Interviewer: The target is an EthD domain-containing protein, with this sequence: MLKLVAISAKKSEALPSNLPPDSLRLSASAEETAHLPFASMTIGSNPAVMHHSELADVGLYLVAERAMLNRPLSELSESELPGSIGIFPMVAHPDLGPSASDQHWQMQHGPLALEVHTCMTHYYQLQVLHRFSGPEWHGLALCCFATEDDLRYRFFNSAAGEKAIALDVRRFADTQNSPRRVIASVALNAQ

The starting design is a 64-residue minibinder: MEEIEKIEKLEDEFAELMKELQKKLLEGPENISREEIKKEFDKLYENLYEFLKEKKKEEEEEEE

Structure prediction before any mutation:
Amino acid sequence: MLKLVAISAKKSEALPSNLPPDSLRLSASAEETAHLPFASMTIGSNPAVMHHSELADVGLYLVAERAMLNRPLSELSESELPGSIGIFPMVAHPDLGPSASDQHWQMQHGPLALEVHTCMTHYYQLQVLHRFSGPEWHGLALCCFATEDDLRYRFFNSAAGEKAIALDVRRFADTQNSPRRVIASVALNAQ
Amino acid sequence: MEEIEKIEKLEDEFAELMKELQKKLLEGPENISREEIKKEFDKLYENLYEFLKEKKKEEEEEEE
Repeated sequence: MLKLVAISAKKSEALPSNLPPDSLRLSASAEETAHLPFASMTIGSNPAVMHHSELADVGLYLVAERAMLNRPLSELSESELPGSIGIFPMVAHPDLGPSASDQHWQMQHGPLALEVHTCMTHYYQLQVLHRFSGPEWHGLALCCFATEDDLRYRFFNSAAGEKAIALDVRRFADTQNSPRRVIASVALNAQ
Repeated sequence: MEEIEKIEKLEDEFAELMKELQKKLLEGPENISREEIKKEFDKLYENLYEFLKEKKKEEEEEEE
């Protein structure tokens, strides 16, 4: 399912409140954002996302959404939206390149993530098909939880699970150049 | 008003290109070249960006 993803250094409250149709805006939960790689994401299928440059002052991407756990984002009702979302940009491992990295991410890492992140309520893999602007990211993971506490303190099911995830990530991602995660919540929904 | 119509036409072109790409993805990911995606989407993005850049300049001149 094709989507446009706009990334901004500003939180949702500092951006225009009118969303393009069929879009969702996530905003960083932290009050202070100066040390974050970004502070908001607008994701949607409507091309109008592209002409609001302030939504994309960090980057703008065409992605393929894979719903690895739960229904596609656009099929969720308001009450089904996750309470807290970890946004994880991914840079492909330089030895693999984007295609091989994405195949490992989908086919090997995806099942492992479902096994280890047992409190996760939704899981989406956003494969970058094209970058219009911004840093050369090759994917973004949305790891979704009912609460921020679940995300922060119950992200893994065990120490062995945490180690397995970390080892597998190093096989397909450039962990040195992939940005740190941003913890976010749904700020606006026009889906 | 004419500016709104130009934006809507560019958005319609993007929507059609996205529909065609979505159809090819459903037929098989091997049917899509990253070079084709880049060529088609960069062209439309540049047209939209140039138009929005000109509109922003006009707004700044009117505020002076």

Where do they meet?

Designer: The binder's two helices lie across a largely hydrophobic site. The target contributes Pro47, Ala48, Met50 and His51 from a helical stretch, and Leu2, Leu4, Leu60, Leu62 and Leu129 through Ser133 from strands. Every structure and outcome here is predicted, and none is measured.

Interviewer: What comes of giving the binder leucine in place of Phe14, histidine in place of Lys38 and methionine in place of Lys55?

Designer: Phe14 touches target Pro47, Met50 and Phe132, Lys38 meets target His130, and Lys55 has no lasting contact. Computed binding goes up, making this variant the baseline for further swaps. Leu14 keeps Pro47 and Met50, while His38 adds a hydrogen bond to His130. That bond may help, but no swap is isolated.

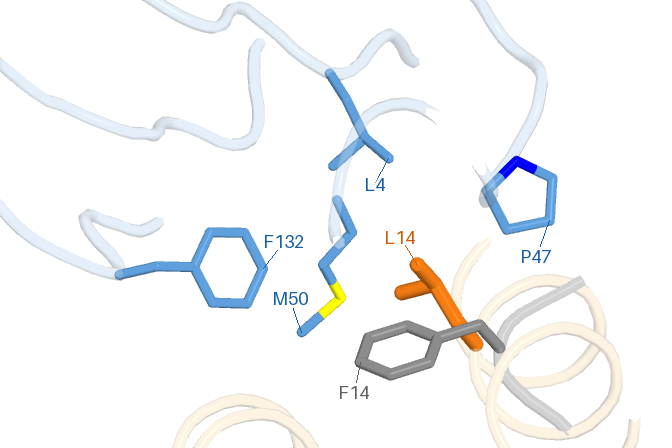
Leucine in place of Phe14 is shown near target Leu4, Pro47, Met50 and Phe132, with the old side chain gray, the new orange and the target's residues blue. Here and below, any dashes link polar atoms that lie close in one sampled model; a bond that most other predictions lack is treated as absent in the text.

Interviewer: How about leucine in place of Glu11, glutamate in place of Lys23 and alanine in place of Ile37?

Designer: Glu11 rests against target Pro47, Ala48 and His51, hydrogen-bonding to His51. Lys23 has no steady partner, and Ile37 grazes target Leu129 and His130. The calculation strongly disfavors this variant. It cannot be placed reliably on the target, so no new contacts reveal which swap is responsible.

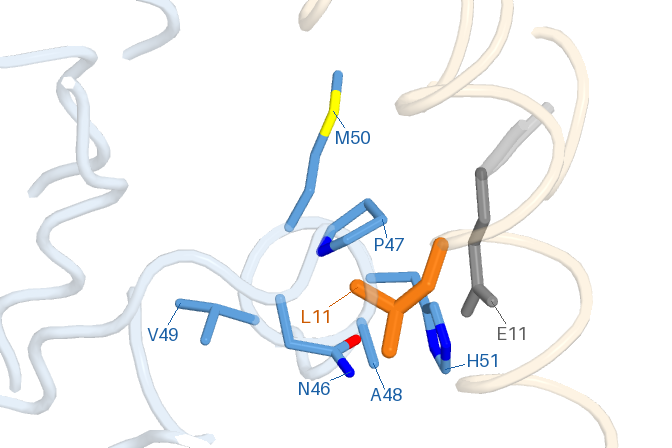
Leucine in place of Glu11 is overlaid on the earlier pose, beside target Asn46 through His51.

Interviewer: And phenylalanine in place of Leu48?

Designer: Leu48 lies against target Met50 and His51. The swap is expected to help and joins the baseline. Phe48 keeps both partners, perhaps covering them better with its broad ring, although binder Leu44 loses touch with Met50.

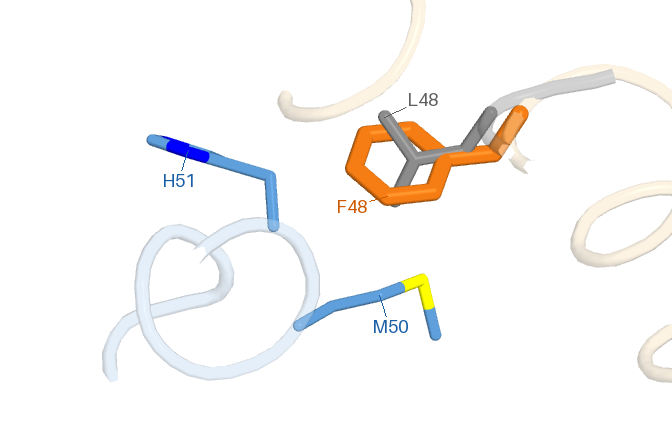
Phenylalanine in place of Leu48 appears with target Met50 and His51.

Interviewer: What does leucine in place of Glu11 do alone?

Designer: Glu11 still contacts target Pro47, Ala48 and His51. By the model, the variant is far less likely to bind. No dependable pose emerges. Leucine's side chain cannot hydrogen-bond to His51, which suggests this baseline relies on that polar contact.

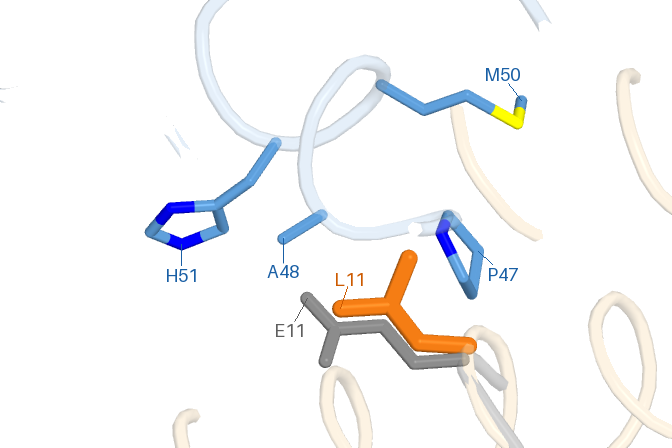
Leucine in place of Glu11 appears with target Pro47, Ala48, Met50 and His51.

Interviewer: What about threonine in place of Glu11, valine in place of Met18 and tryptophan in place of Phe41?

Designer: Glu11 has those same contacts. Met18 reaches target Leu2, Leu4 and Leu62, and Phe41 sits against target Leu62, His130 and Phe132. Computed binding goes down sharply, with no trustworthy placement. A lost hydrogen bond, valine's shorter reach or tryptophan's bulk could each contribute.

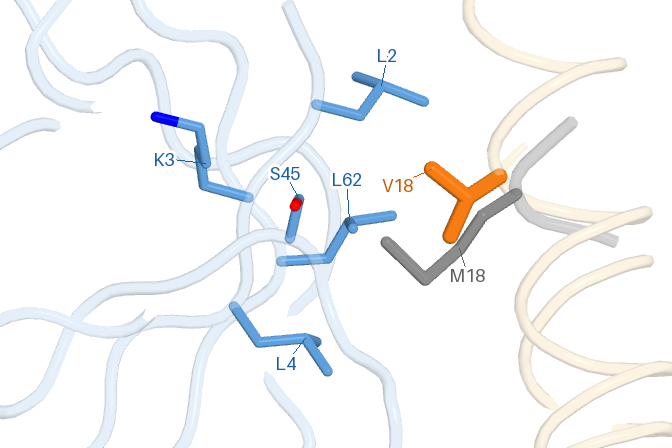
Valine in place of Met18 is shown near target Leu2, Leu4 and Leu62.

Interviewer: And tryptophan in place of Arg34, tryptophan in place of Leu44 and lysine in place of Glu63?

Designer: Arg34 touches target Leu129 and hydrogen-bonds to its backbone, while the other two lack steady contacts. This variant is strongly favored by the calculation and becomes the baseline. Trp34 lies on Leu129 without that bond, and Trp44 reaches target Met50 and Phe132. Binder Leu14 gains target Leu4, while binder Glu11 and Phe48 no longer rest on target His51. Burying more hydrophobic surface is a plausible reason, though the credit belongs to the combination.

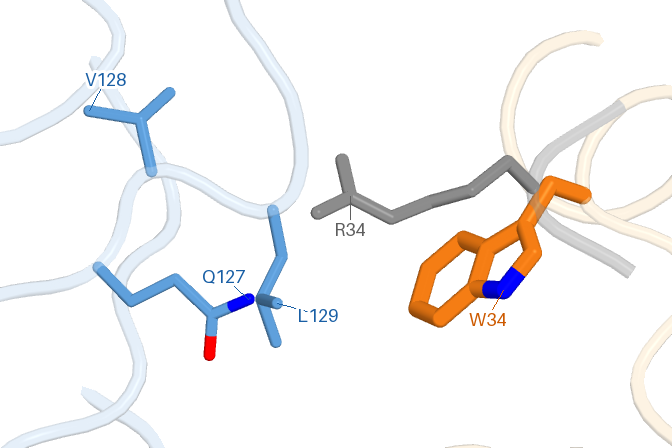
Tryptophan in place of Arg34 appears beside target Gln127, Val128 and Leu129.

Interviewer: What happens with lysine in place of Glu62?

Designer: Glu62, near the binder's end, has no regular target partner. Computed binding is about level, so the baseline stays. Lys62 finds no partner either, probably explaining why the charge reversal matters little.

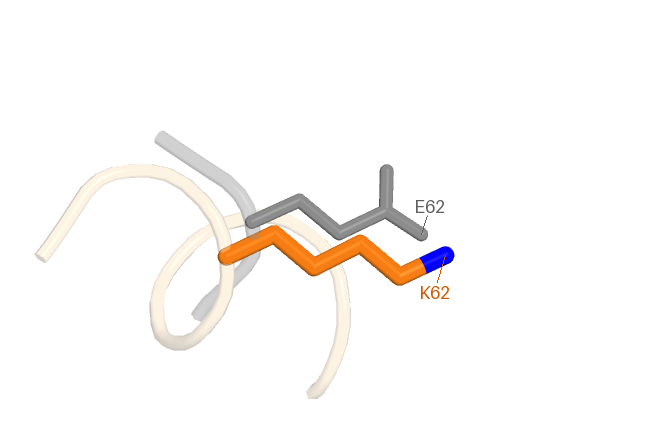
Lysine in place of Glu62 is shown with no target residue close enough to draw.

Interviewer: How about phenylalanine in place of Leu21, glycine in place of Tyr45 and glycine in place of Leu52?

Designer: Leu21 touches target Leu2, Tyr45 spans target Met50, Leu60, Phe132 and Ser133, and Leu52 brushes target His51 and Ser53. Together the swaps are expected to hurt badly. Phe21 adds target Leu62 and Leu129, but Gly45 only skims Phe132 and Gly52 holds no contact. Losing the tyrosine ring is a likely cost, and glycines can also destabilize a helix.

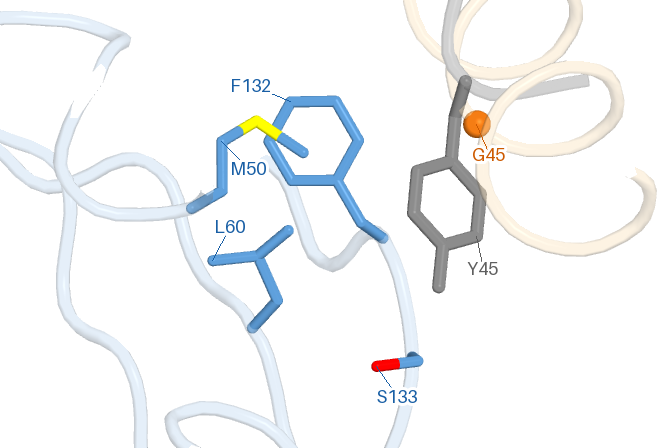
Glycine in place of Tyr45 appears with target Met50, Leu60, Phe132 and Ser133.

Interviewer: And lysine in place of Phe41?

Designer: Phe41 sits against target Leu62, His130 and Phe132. The model makes this variant much less likely to bind and gives it no reliable pose. A flexible, charged side chain probably suits this mostly nonpolar patch poorly.

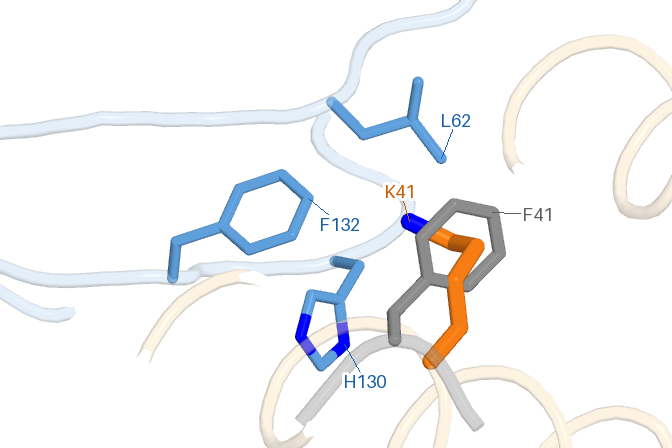
Lysine in place of Phe41 is overlaid on the earlier pose, near target Leu62, His130 and Phe132.

Interviewer: What of leucine in place of Glu11, alanine in place of Ile37 and glutamine in place of Glu64?

Designer: Glu11 now rests on just Pro47 and Ala48 of the target, and the others have no stable contacts. Computed binding goes down. Leu11 keeps both partners, while Ala37 and Gln64 gain none, so the contacts don't explain the drop.

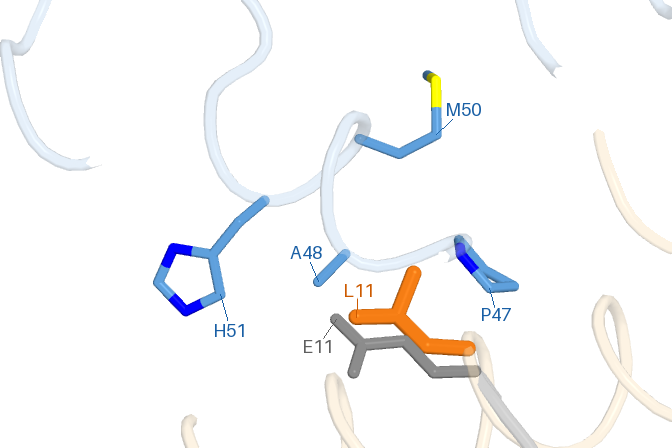
Leucine in place of Glu11 is drawn beside target Pro47, Ala48, Met50 and His51.

Interviewer: And leucine in place of Glu11 with lysine in place of Glu16 and leucine in place of Phe51?

Designer: Of these binder residues, only Glu11 steadily touches the target, at Pro47 and Ala48. The calculation has no real preference, and the baseline stands. Leu11 meets target Pro47 and Met50. Glutamate may be more dispensable now that it no longer engages target His51.

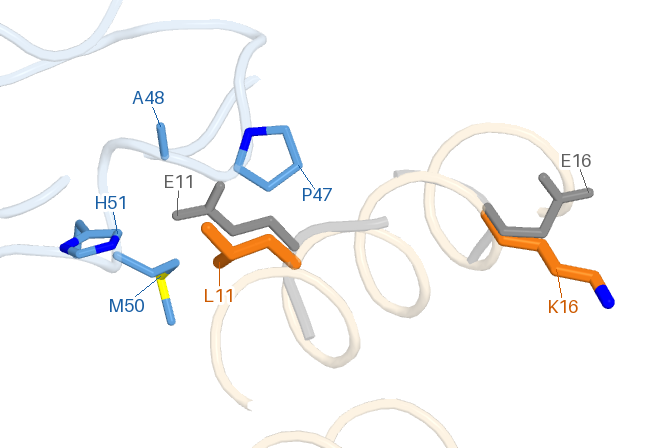
Leucine in place of Glu11 and lysine in place of Glu16 appear with target Pro47, Ala48, Met50 and His51.

Interviewer: What about glutamine in place of Phe41?

Designer: That removes the ring lying against target Leu62, His130 and Phe132. The swap is heavily disfavored by the calculation, leaving no credible placement. Neutral glutamine fares like lysine, so the problem is probably the missing hydrophobic ring more than charge.

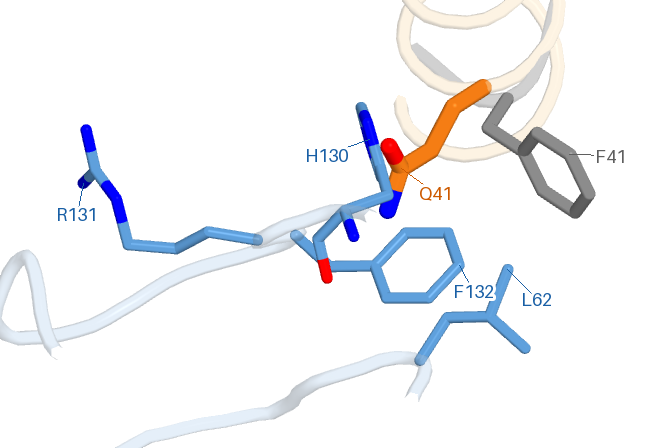
Glutamine in place of Phe41 is overlaid on the earlier pose, near target Leu62, His130, Arg131 and Phe132.

Interviewer: And isoleucine in place of Ala15?

Designer: Ala15 touches target Pro47. The swap is expected neither to help nor to hurt, and isn't kept. Ile15 still reaches only Pro47, while binder Glu11 trades target Ala48 for His51. The extra bulk apparently finds little more to cover.

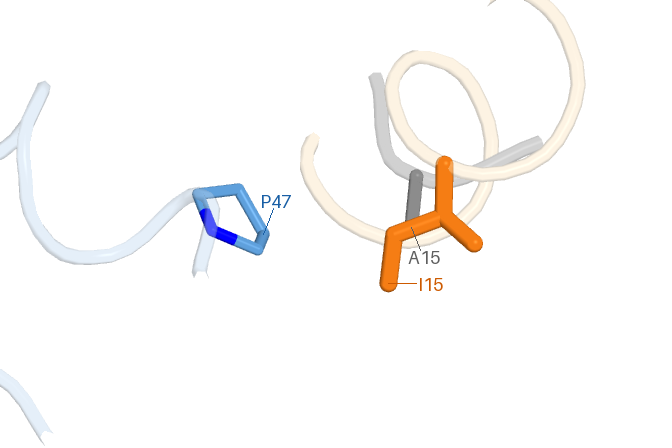
Isoleucine in place of Ala15 appears beside target Pro47.

Interviewer: How does phenylalanine in place of Glu11 fare?

Designer: Glu11 contacts target Pro47 and Ala48. Computed binding is essentially unchanged, so glutamate stays. Phe11 adds target Met50 and His51, but binder Ile7 loses His51, and the gain and loss may cancel.

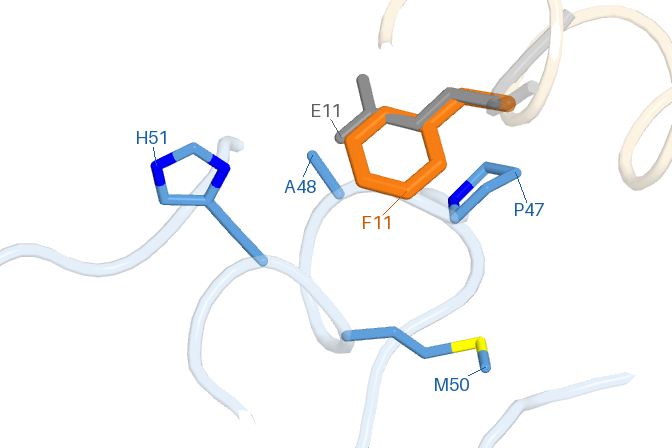
Phenylalanine in place of Glu11 appears with target Pro47, Ala48, Met50 and His51.

Interviewer: What about leucine in place of Ile7, glutamate in place of Lys43 and isoleucine in place of Leu52?

Designer: Ile7 rests on target His51, Lys43 has no steady partner, and Leu52 grazes target His51 and Ser53. By the model, binding is about equally likely, and the baseline holds. Leu7 keeps His51, Glu43 gains nothing, and Ile52 brushes Ser53. Exchanging similar side chains seems to preserve this edge of the interface.

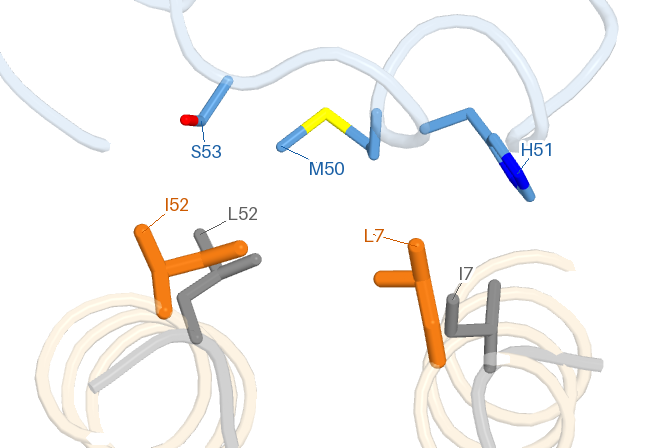
Leucine in place of Ile7 and isoleucine in place of Leu52 appear with target Met50, His51 and Ser53.

Interviewer: And leucine in place of Glu11, valine in place of Ile37 and lysine in place of Asn47?

Designer: Glu11 touches target Pro47 and Ala48, while the other two have no lasting contacts. Computed binding holds roughly steady, and the swaps aren't kept. Leu11 adds target Met50, and Val37 and Lys47 remain unengaged. This baseline apparently tolerates Leu11, so its earlier decline alongside Ala37 and Gln64 may involve those companions.

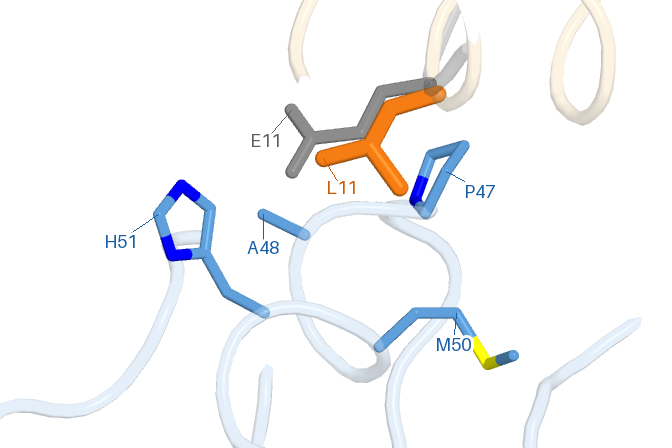
Leucine in place of Glu11 is shown near target Pro47, Ala48, Met50 and His51.

Interviewer: Which design comes out best overall?

Designer: The one carrying Leu14, Trp34, His38, Trp44, Phe48, Met55 and Lys63. It is predicted to be far more likely to bind than the start, and its interface is modelled with confidence. Its sequence is: MEEIEKIEKLEDELAELMKELQKKLLEGPENISWEEIHKEFDKWYENFYEFLKEMKKEEEEEKE

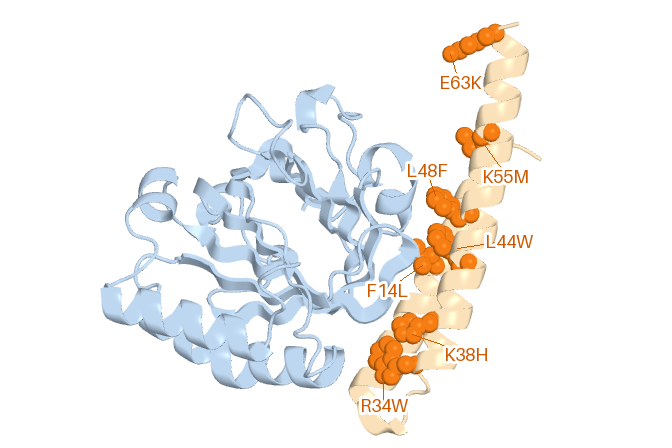
The final complex shows the target in pale blue and the binder in pale orange, with side chains that differ from the start as orange spheres.

Interviewer: So what does this target want from a binder?

Designer: The predictions favor broad hydrophobic coverage, with aromatic rings along the binder's second helix. Single swaps support Phe41 against target Leu62, His130 and Phe132, and Phe48 against target Met50. Support for Trp34 on target Leu129, and for Trp44 and Tyr45 around target Met50 and Phe132, comes only from combined swaps.

On the first helix, the favored design sets nonpolar Leu14, Met18 and Leu21 against the target surface running from Pro47 to Leu2. Binder His38 and Asp42 supply hydrogen bonds to target His130.

The predictions argue against polar or charged replacements for binder Phe41 and, less directly, against glycines in the second helix. They favor keeping binder Glu11 while it hydrogen-bonds to target His51. Without that bond, hydrophobic side chains there can be tolerated, but their extra contacts bring no computed gain.